An asparagine on one of the target's helices sat in the middle of this binding site, with two of the binder's loops closing around it. The target was a DUF3316 domain-containing protein from Vibrio, possibly just one domain of it, and the binder was a nanobody. Every structure and binding effect described here was computed, and none was measured.

Target sequence: MKKVTTTLLASAGLIFASTSWAALQTPPPNYTFTTKHYSKTTELYGSQQAAYDAGVVLLANLQAASPQELKAKFNVIAYDPTETNSIELKDGAEISTKVIIDEQGDTRYQGVVKVGYQYLKRDENS

Starting nanobody: QVQLQESGGGLVQAGGSLRLSCAKSGRPLFLITMGWFRQAPGKEREFVAAIHLLTGTTNYADSVKGRFTILRDKGMNTAYLQMNSLEPEDTAVYYCAALVFSDSDYSEYDFWGQGTQVTVSS

Here is the predicted structure of the unmutated complex.
């Protein structure tokens, strides 16, 4: 019995659930794929929902960022255009919130965005 | 690219007032913070004021507290800097800036306007 695959189209403010790519990727000669992770926090908010929403905004902006903007924000050291232009976010970013008790004893909330990213790094052998 | 355009600069006598505007256009990124900076001839660019667009929280440089007010448009595409009790020392090019890729790093704004001249005569 064959499985039925359903593809959902995103509307404004919704994110696709997409199939994973299982394609083999071969880097160009003298380059290696590098994967890293990055975590960003929001400011403090008075509610968990506001902190989560701030995280959603931050993630949406990062997903729309250019490779040059990602290079700057992630502090990627890239010397040639192949390295810079390859910078991209990986699927599976996570948004969470954490509870913080401030100096006055009041409850505050902070959004946490965790992203993976990948880029080509030129091999350096001598 | 996000584009920020300042307006409202000009020449004013000491003690006078001006209102600067900064309008965002271009890419549909969500602005998190908008700020104002200024640079006088021969000096480094300095922070003036910022407003967090999601919370409305404001921050001011000590040199402008009580004289300047930063405001936001409810559409979140425009910020204003109301400048009262202007002094000759306020003479500078004023720049609008926006923070987009961070919610907590006020030191590294992502986009900058071209600047508008403010001149305060004595």
């Amino acid at each position: 019995m064959k499985k039925v695959t359903t593809t959902l189209l995103a509307s404004a403010g919704l994110i696709f659930a997409s199939t994973s790519w299982a394609a083999l990727q071969t880097p160009p000669p003298n380059y290696t794929f590098t994967t890293k992770h990055y975590s960003k926090t929001t400011e403090l908010y008075g509610s968990q929902q506001a902190a989560y929403d701030a995280g959603v905004v931050l993630l949406a902006n990062l997903q729309a960022a250019s490779p040059q903007e990602l290079k700057a924000k992630f502090n990627v050291i890239a010397y040639d255009p192949t390295e810079t232009n390859s910078i991209e976010l990986k699927d599976g970013a996570e948004i969470s919130t954490k509870v913080i008790i401030d100096e006055q004893g009041d409850t505050r909330y902070q959004g946490v965005v965790k992203v993976g990213y990948q880029y080509l790094k030129r091999d350096e052998n001598s | 690219q996000v584009q920020l355009q300042e307006s409202g600069g000009g020449l004013v006598q000491a003690g006078g007032s001006l209102r600067l505007s900064c309008a965002k256009s271009g890419r549909p990124l969500f602005l998190i913070t908008m700020g104002w900076f200024r640079q006088a001839p021969g000096k480094e660019r300095e922070f003036v004021a910022a407003i967090h667009l999601l919370t409305g929280t404001t921050n001011y440089a000590d040199s402008v507290k009580g004289r300047f007010t930063i405001l936001r448009d409810k559409g979140m595409n425009t910020a204003y800097l109301q400048m009262n009790s202007l002094e000759p020392e306020d003479t500078a090019v004023y720049y609008c800036a926006a923070l987009v890729f961070s919610d907590s790093d006020y030191s590294e704004y992502d986009f900058w306007g071209q600047g508008t001249q403010v001149t305060v005569s004595s």

Residues are numbered sequentially along each chain, without an antibody numbering scheme. The asparagine was target N61, hydrogen-bonded to the backbones of binder F30 in CDR1 and V100 in CDR3. Around it lay the target's nonpolar A54, V57 and L62, with charged E69 and K73 to one side and the polar stretch from K40 to Y45 to the other. Each design was built on the best so far, the incumbent, and compared with it.

The first design made the substitution T33E in CDR1, where the threonine had no steady target contact. The predicted effect was negative. The glutamate found no partner either, the pose shifted, and binder D103 lost contacts with target T42 and E43. An unpaired charge may have unsettled the loops.

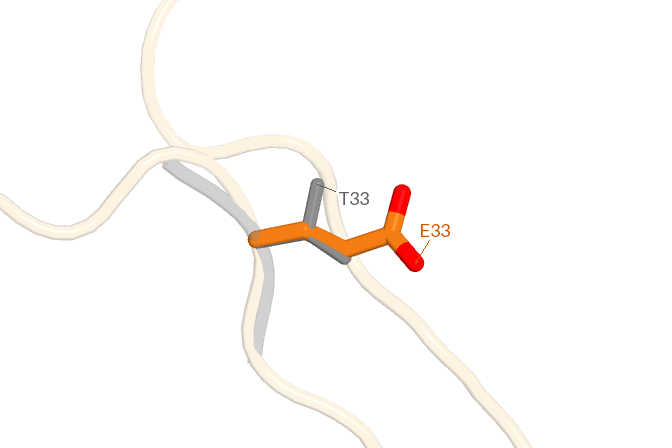
T33E, with the old binder laid onto the new pose and no target residue near enough to draw; close-ups show old side chains in gray, new ones in orange and target residues in blue. Only one of the repeated predictions is pictured each time, with dashes for its possible hydrogen bonds; some don't hold up in repeat predictions, and the text doesn't count them.

Next came S102G and S107D in CDR3. S102 had only grazed target K40 and L58, and S107 had no regular partner. Predicted affinity increased, and this became the incumbent. D107 formed a salt bridge with K40, while binder F101, D103 and D105 gained backbone hydrogen bonds to target K73 or E43. The new charge pair could have helped, as could glycine's freedom to bend the loop.

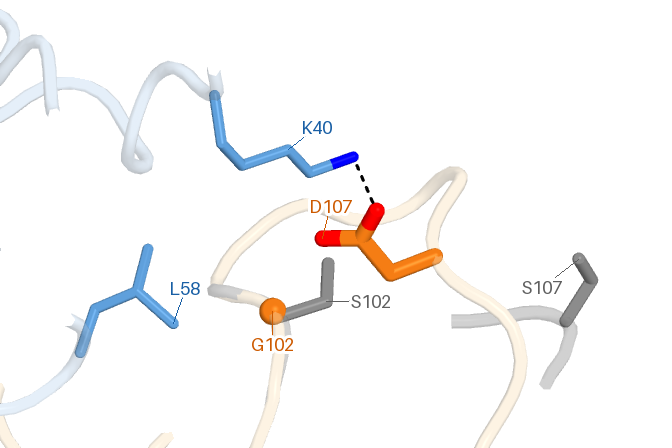
S102G and S107D with target K40 and L58.

T55V changed a CDR2 threonine that rested against target Y45. The result was a large predicted loss, and the model could not place the binder reliably. Valine has nearly the same shape but lacks the hydroxyl, so polarity may have mattered here.

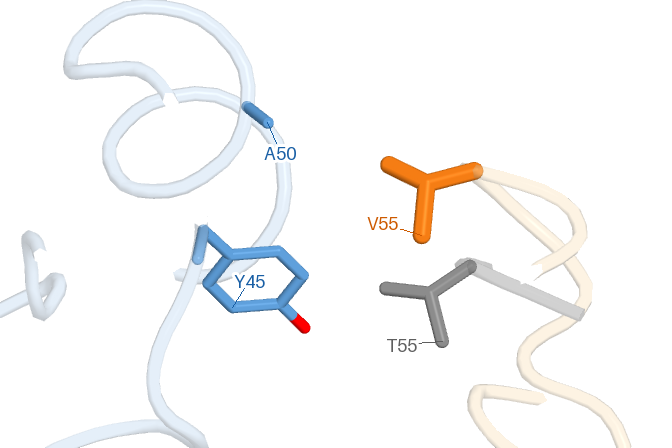
T55V beside target Y45 and A50.

L54G in CDR2 was paired with E108Y in CDR3. The leucine had leaned on target A54, and the glutamate had brushed K73. This design was far less likely to bind, by the model, and its pose was uncertain. Losing either nonpolar cover or a negative charge near the lysine could have been responsible.

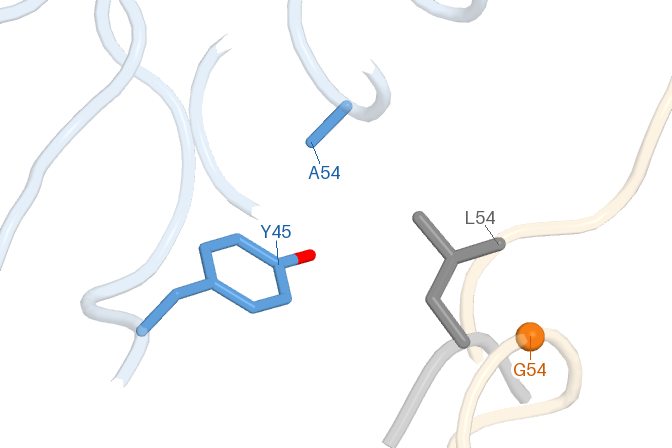
L54G with target Y45 and A54.

D105E and D110S altered two CDR3 aspartates. D105 had made a backbone hydrogen bond to target E43 despite their like charges, and D110 a salt bridge with K73. Predicted affinity decreased sharply, with no dependable pose. Serine cannot form that salt bridge, a plausible cause, though the longer glutamate may also have contributed.

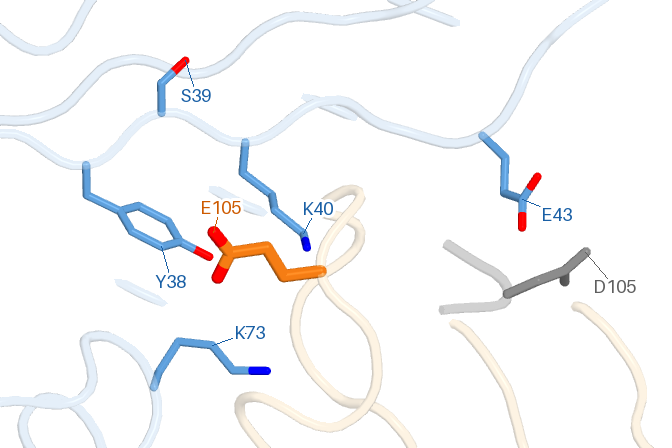
D105E, laid onto the earlier design's pose, with target residues including K40, E43 and K73.

Another design combined D103R with D105S. Both aspartates had sat near target E43 and hydrogen-bonded with it, and D103 had also contacted T42 and Y45. The predicted effect was strongly negative. R103 made backbone bonds to T41 but none to Y45, S105 lost touch, and the bridge from binder D107 to target K40 disappeared. Any relief of repulsion from E43 was apparently outweighed by the disrupted polar network.

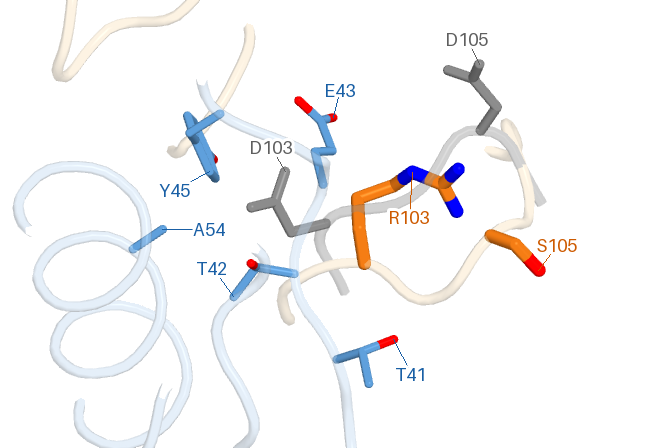
D103R and D105S with target T41, T42, E43, Y45 and A54.

R27K in CDR1 came with F101L in CDR3. The arginine had bonded to the target's A64 backbone and paired with E69, while the phenylalanine lay among N61, L62, A65, E69 and K73. A large predicted loss followed, and no trustworthy complex emerged. Leucine may not have filled the ring's space, but the lysine's share was unknown.

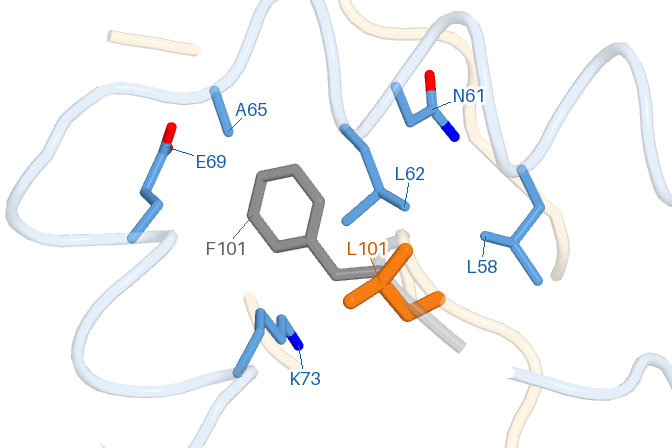
F101L among target L58, N61, L62, A65, E69 and K73.

V100L and S104T each added a carbon in CDR3. V100 had touched target N61 and bonded to it through its backbone, and S104 had skimmed E43. By the model, the binder became much less likely to bind, and its placement was unresolved. The loop may have had little spare room at one position or both.

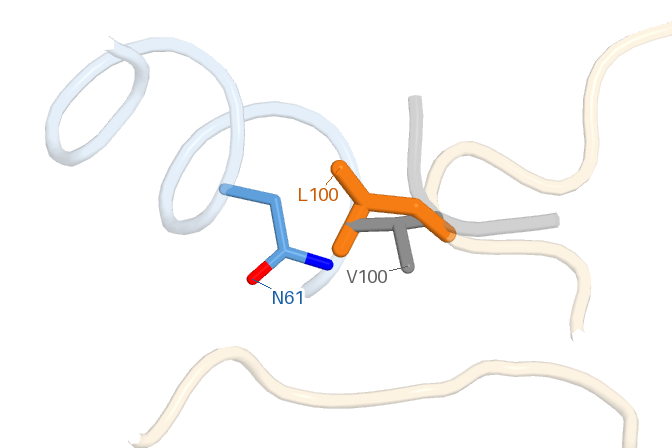
V100L next to target N61.

I32L in CDR1 and L53W in CDR2 followed. I32 had contacted target V57, whereas L53 had no lasting contact. The predicted effect was positive, and both joined the incumbent. L32 reached A54 as well as V57, while W53 stayed off the target. Binder T33 gained a hydrogen bond to target E43 and L54 reached D53, although H52 lost its bond to Y45. Leucine's branching may have suited the helix better, or tryptophan may have acted indirectly.

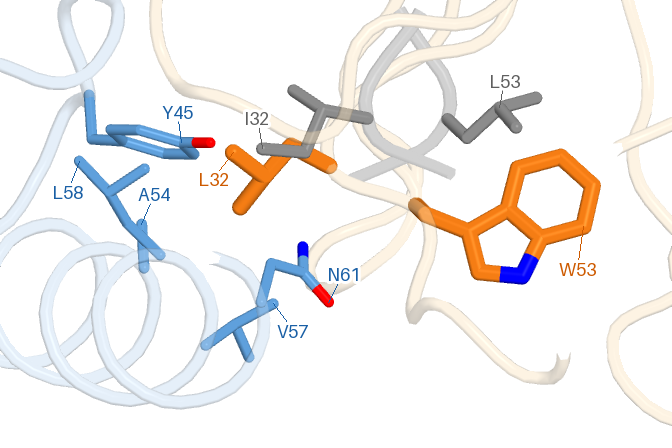
I32L and L53W with target Y45, A54, V57, L58 and N61.

L31Y and T33R changed two CDR1 residues: a leucine at the edge of target V57, and the threonine now bonded to E43. Predicted affinity decreased steeply. R33 did form a salt bridge with E43, and Y31 remained peripheral, but binder H52 left target Y45 and F30 left A60. The extra bulk perhaps displaced its neighbours, and a new salt bridge was not enough to compensate.

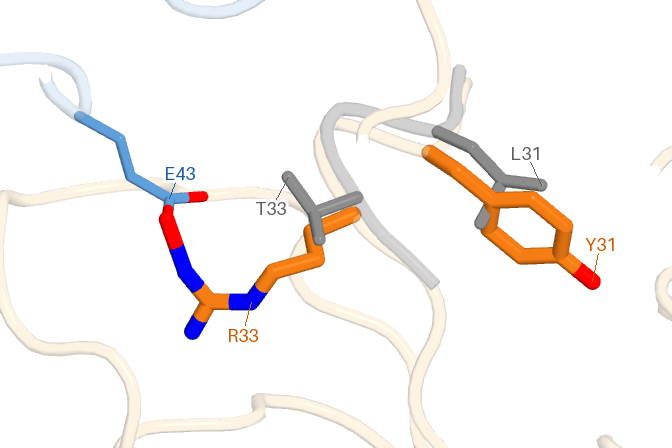
T33R and L31Y with target E43.

D103K reversed the charge of a CDR3 residue that, in this incumbent, formed a salt bridge with target K40. On its own it produced a large predicted loss and left the pose in doubt. Repulsion from K40 was a likely reason, consistent with the earlier design carrying arginine here.

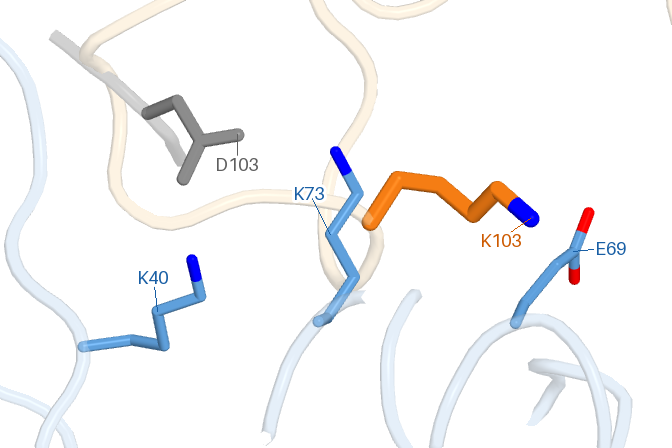
D103K, laid onto the earlier design's pose, with target K40, E69 and K73.

T33F and F101I replaced the threonine bonded to target E43 and the ring nestled against N61, A65, E69 and K73. The predicted effect was heavily negative, with no reliable binding geometry. Phenylalanine cannot supply the threonine's side-chain hydrogen bond, and isoleucine offers less surface than the ring, so either could have done the damage.

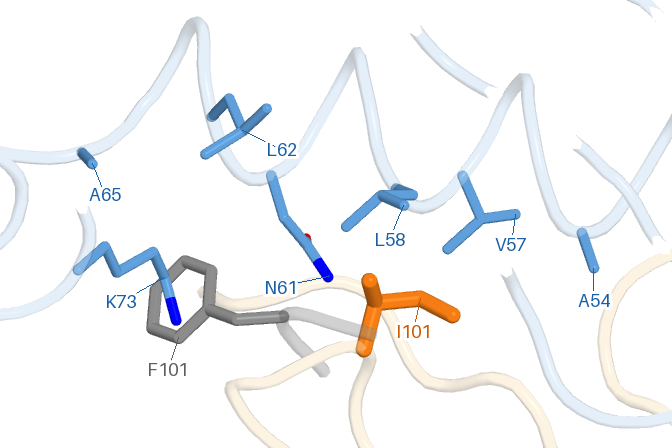
F101I with target residues including N61, L62, A65 and K73.

L29I rearranged the branching of a CDR1 side chain lying against target N61. Predicted affinity was essentially unchanged, and the incumbent stayed. I29 kept that contact, although binder R27 lost its bond to target A64 and F30 slipped off A60. Either shape seemed adequate here.

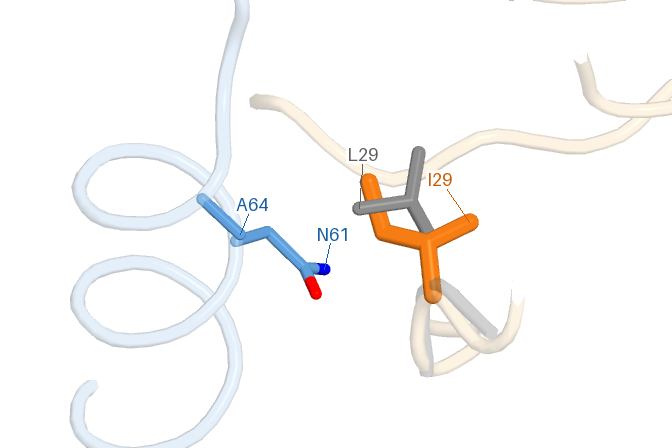
L29I near target N61 and A64.

L31R in CDR1 was tried with G102V in CDR3. The leucine had only fleeting contact with target V57, as did the glycine with T41 and L58. This design was far less likely to bind, by the model, which settled on no clear pose. Valine could have crowded or stiffened the turn, or arginine could have been awkward beside a nonpolar patch.

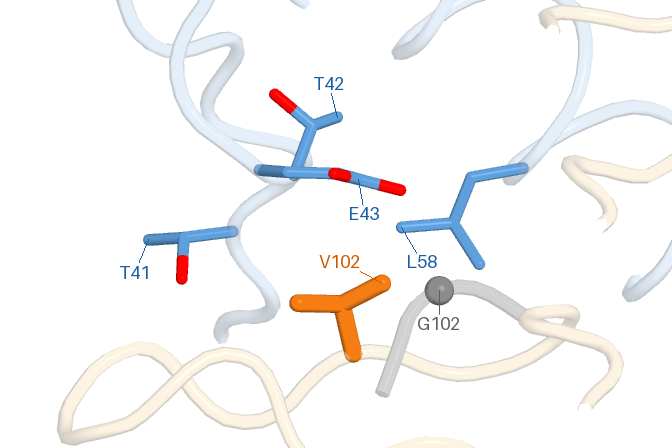
G102V with target T41, T42, E43 and L58.

F30Y in CDR1 accompanied L99F in CDR3. F30 had touched target A60 and held its backbone bond to N61, while L99 lay against E43. The outcome was a predicted loss. Y30 kept the bond and moved to V57, and F99 still met E43. Both side chains were larger, but the contacts did not explain the decline.

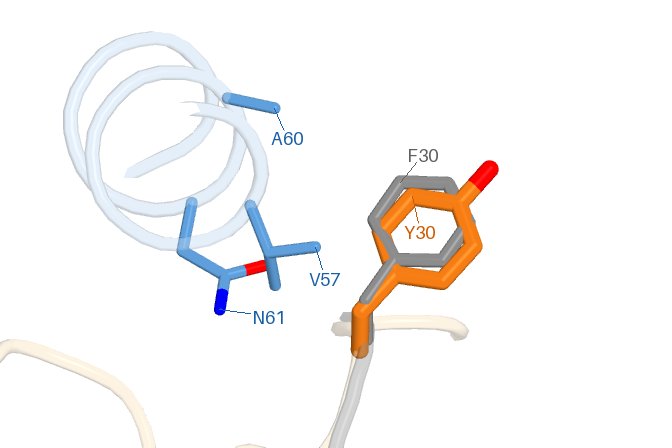
F30Y with target V57, A60 and N61.

L99I then changed that same leucine beside target E43. The predicted effect was neutral, so leucine was retained. I99 preserved the contact, while binder F30 lost A60. The position appeared to accept either aliphatic isomer.

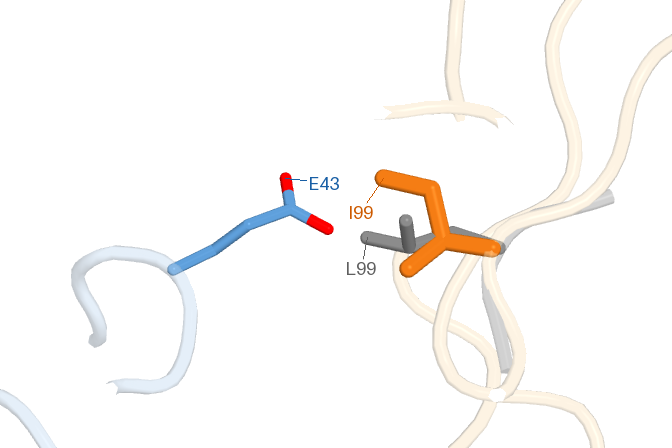
L99I against target E43.

F30I replaced the CDR1 ring that touched target A60, at a position whose backbone bonded to N61. It brought a predicted gain and became the incumbent. I30 kept the bond and settled against V57. Tyrosine had reached V57 too, so the advantage probably lay in how a compact aliphatic side chain fitted the helix.

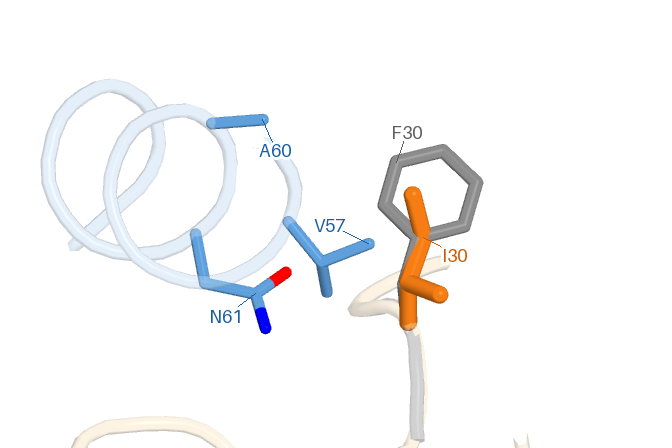
F30I with target V57, A60 and N61.

R27K returned, now with F111E in CDR3. R27 had held the target's A64 backbone and E69, and F111 had been just within reach of E69. Predicted affinity decreased markedly. K27 preserved both of arginine's interactions, whereas E111 put a negative charge near E69. That repulsion seemed the likelier cause, although neither substitution was tested alone.

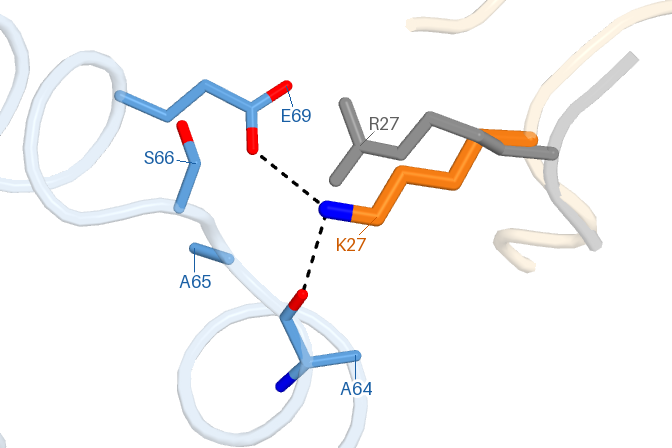
R27K with target A64, A65, S66 and E69.

The best design overall carried F30I, I32L, L53W, S102G and S107D. It had a confidently modelled interface and was much more likely to bind than the starting nanobody, by the model.

Final sequence: QVQLQESGGGLVQAGGSLRLSCAKSGRPLILLTMGWFRQAPGKEREFVAAIHWLTGTTNYADSVKGRFTILRDKGMNTAYLQMNSLEPEDTAVYYCAALVFGDSDYDEYDFWGQGTQVTVSS

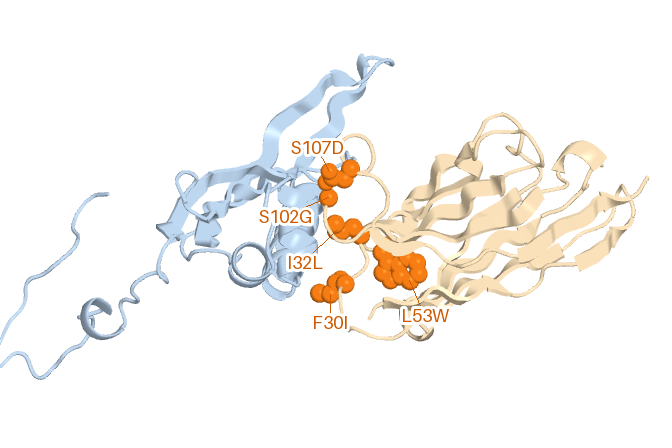
The final complex, with the target in pale blue, the binder in pale orange and the side chains that differ from the start as orange spheres.

For this target, the predictions favored aliphatic side chains at binder positions 30, 32 and 54 over the helix bearing A54 and V57, with backbone hydrogen bonds from positions 30 and 100 to N61. Leucine and isoleucine served about equally at 29 and 99. The ring of binder F101 lay between target N61 and K73, and the preferred designs all kept it, though its replacements always came with other changes.

Around that core, the predictions favored complementary charge: binder R27 facing target E69, D107 facing K40, and D110 facing K73. They also favored aspartate at binder position 103 and small hydroxyl-bearing residues at 33 and 55, beside target E43 and Y45. The clearest things to avoid were lysine at 103, glutamate at 33 and valine at 55. Paired substitutions also cautioned, less firmly, against added bulk at 33, 100, 102 and 104, and against a negative charge near target E69.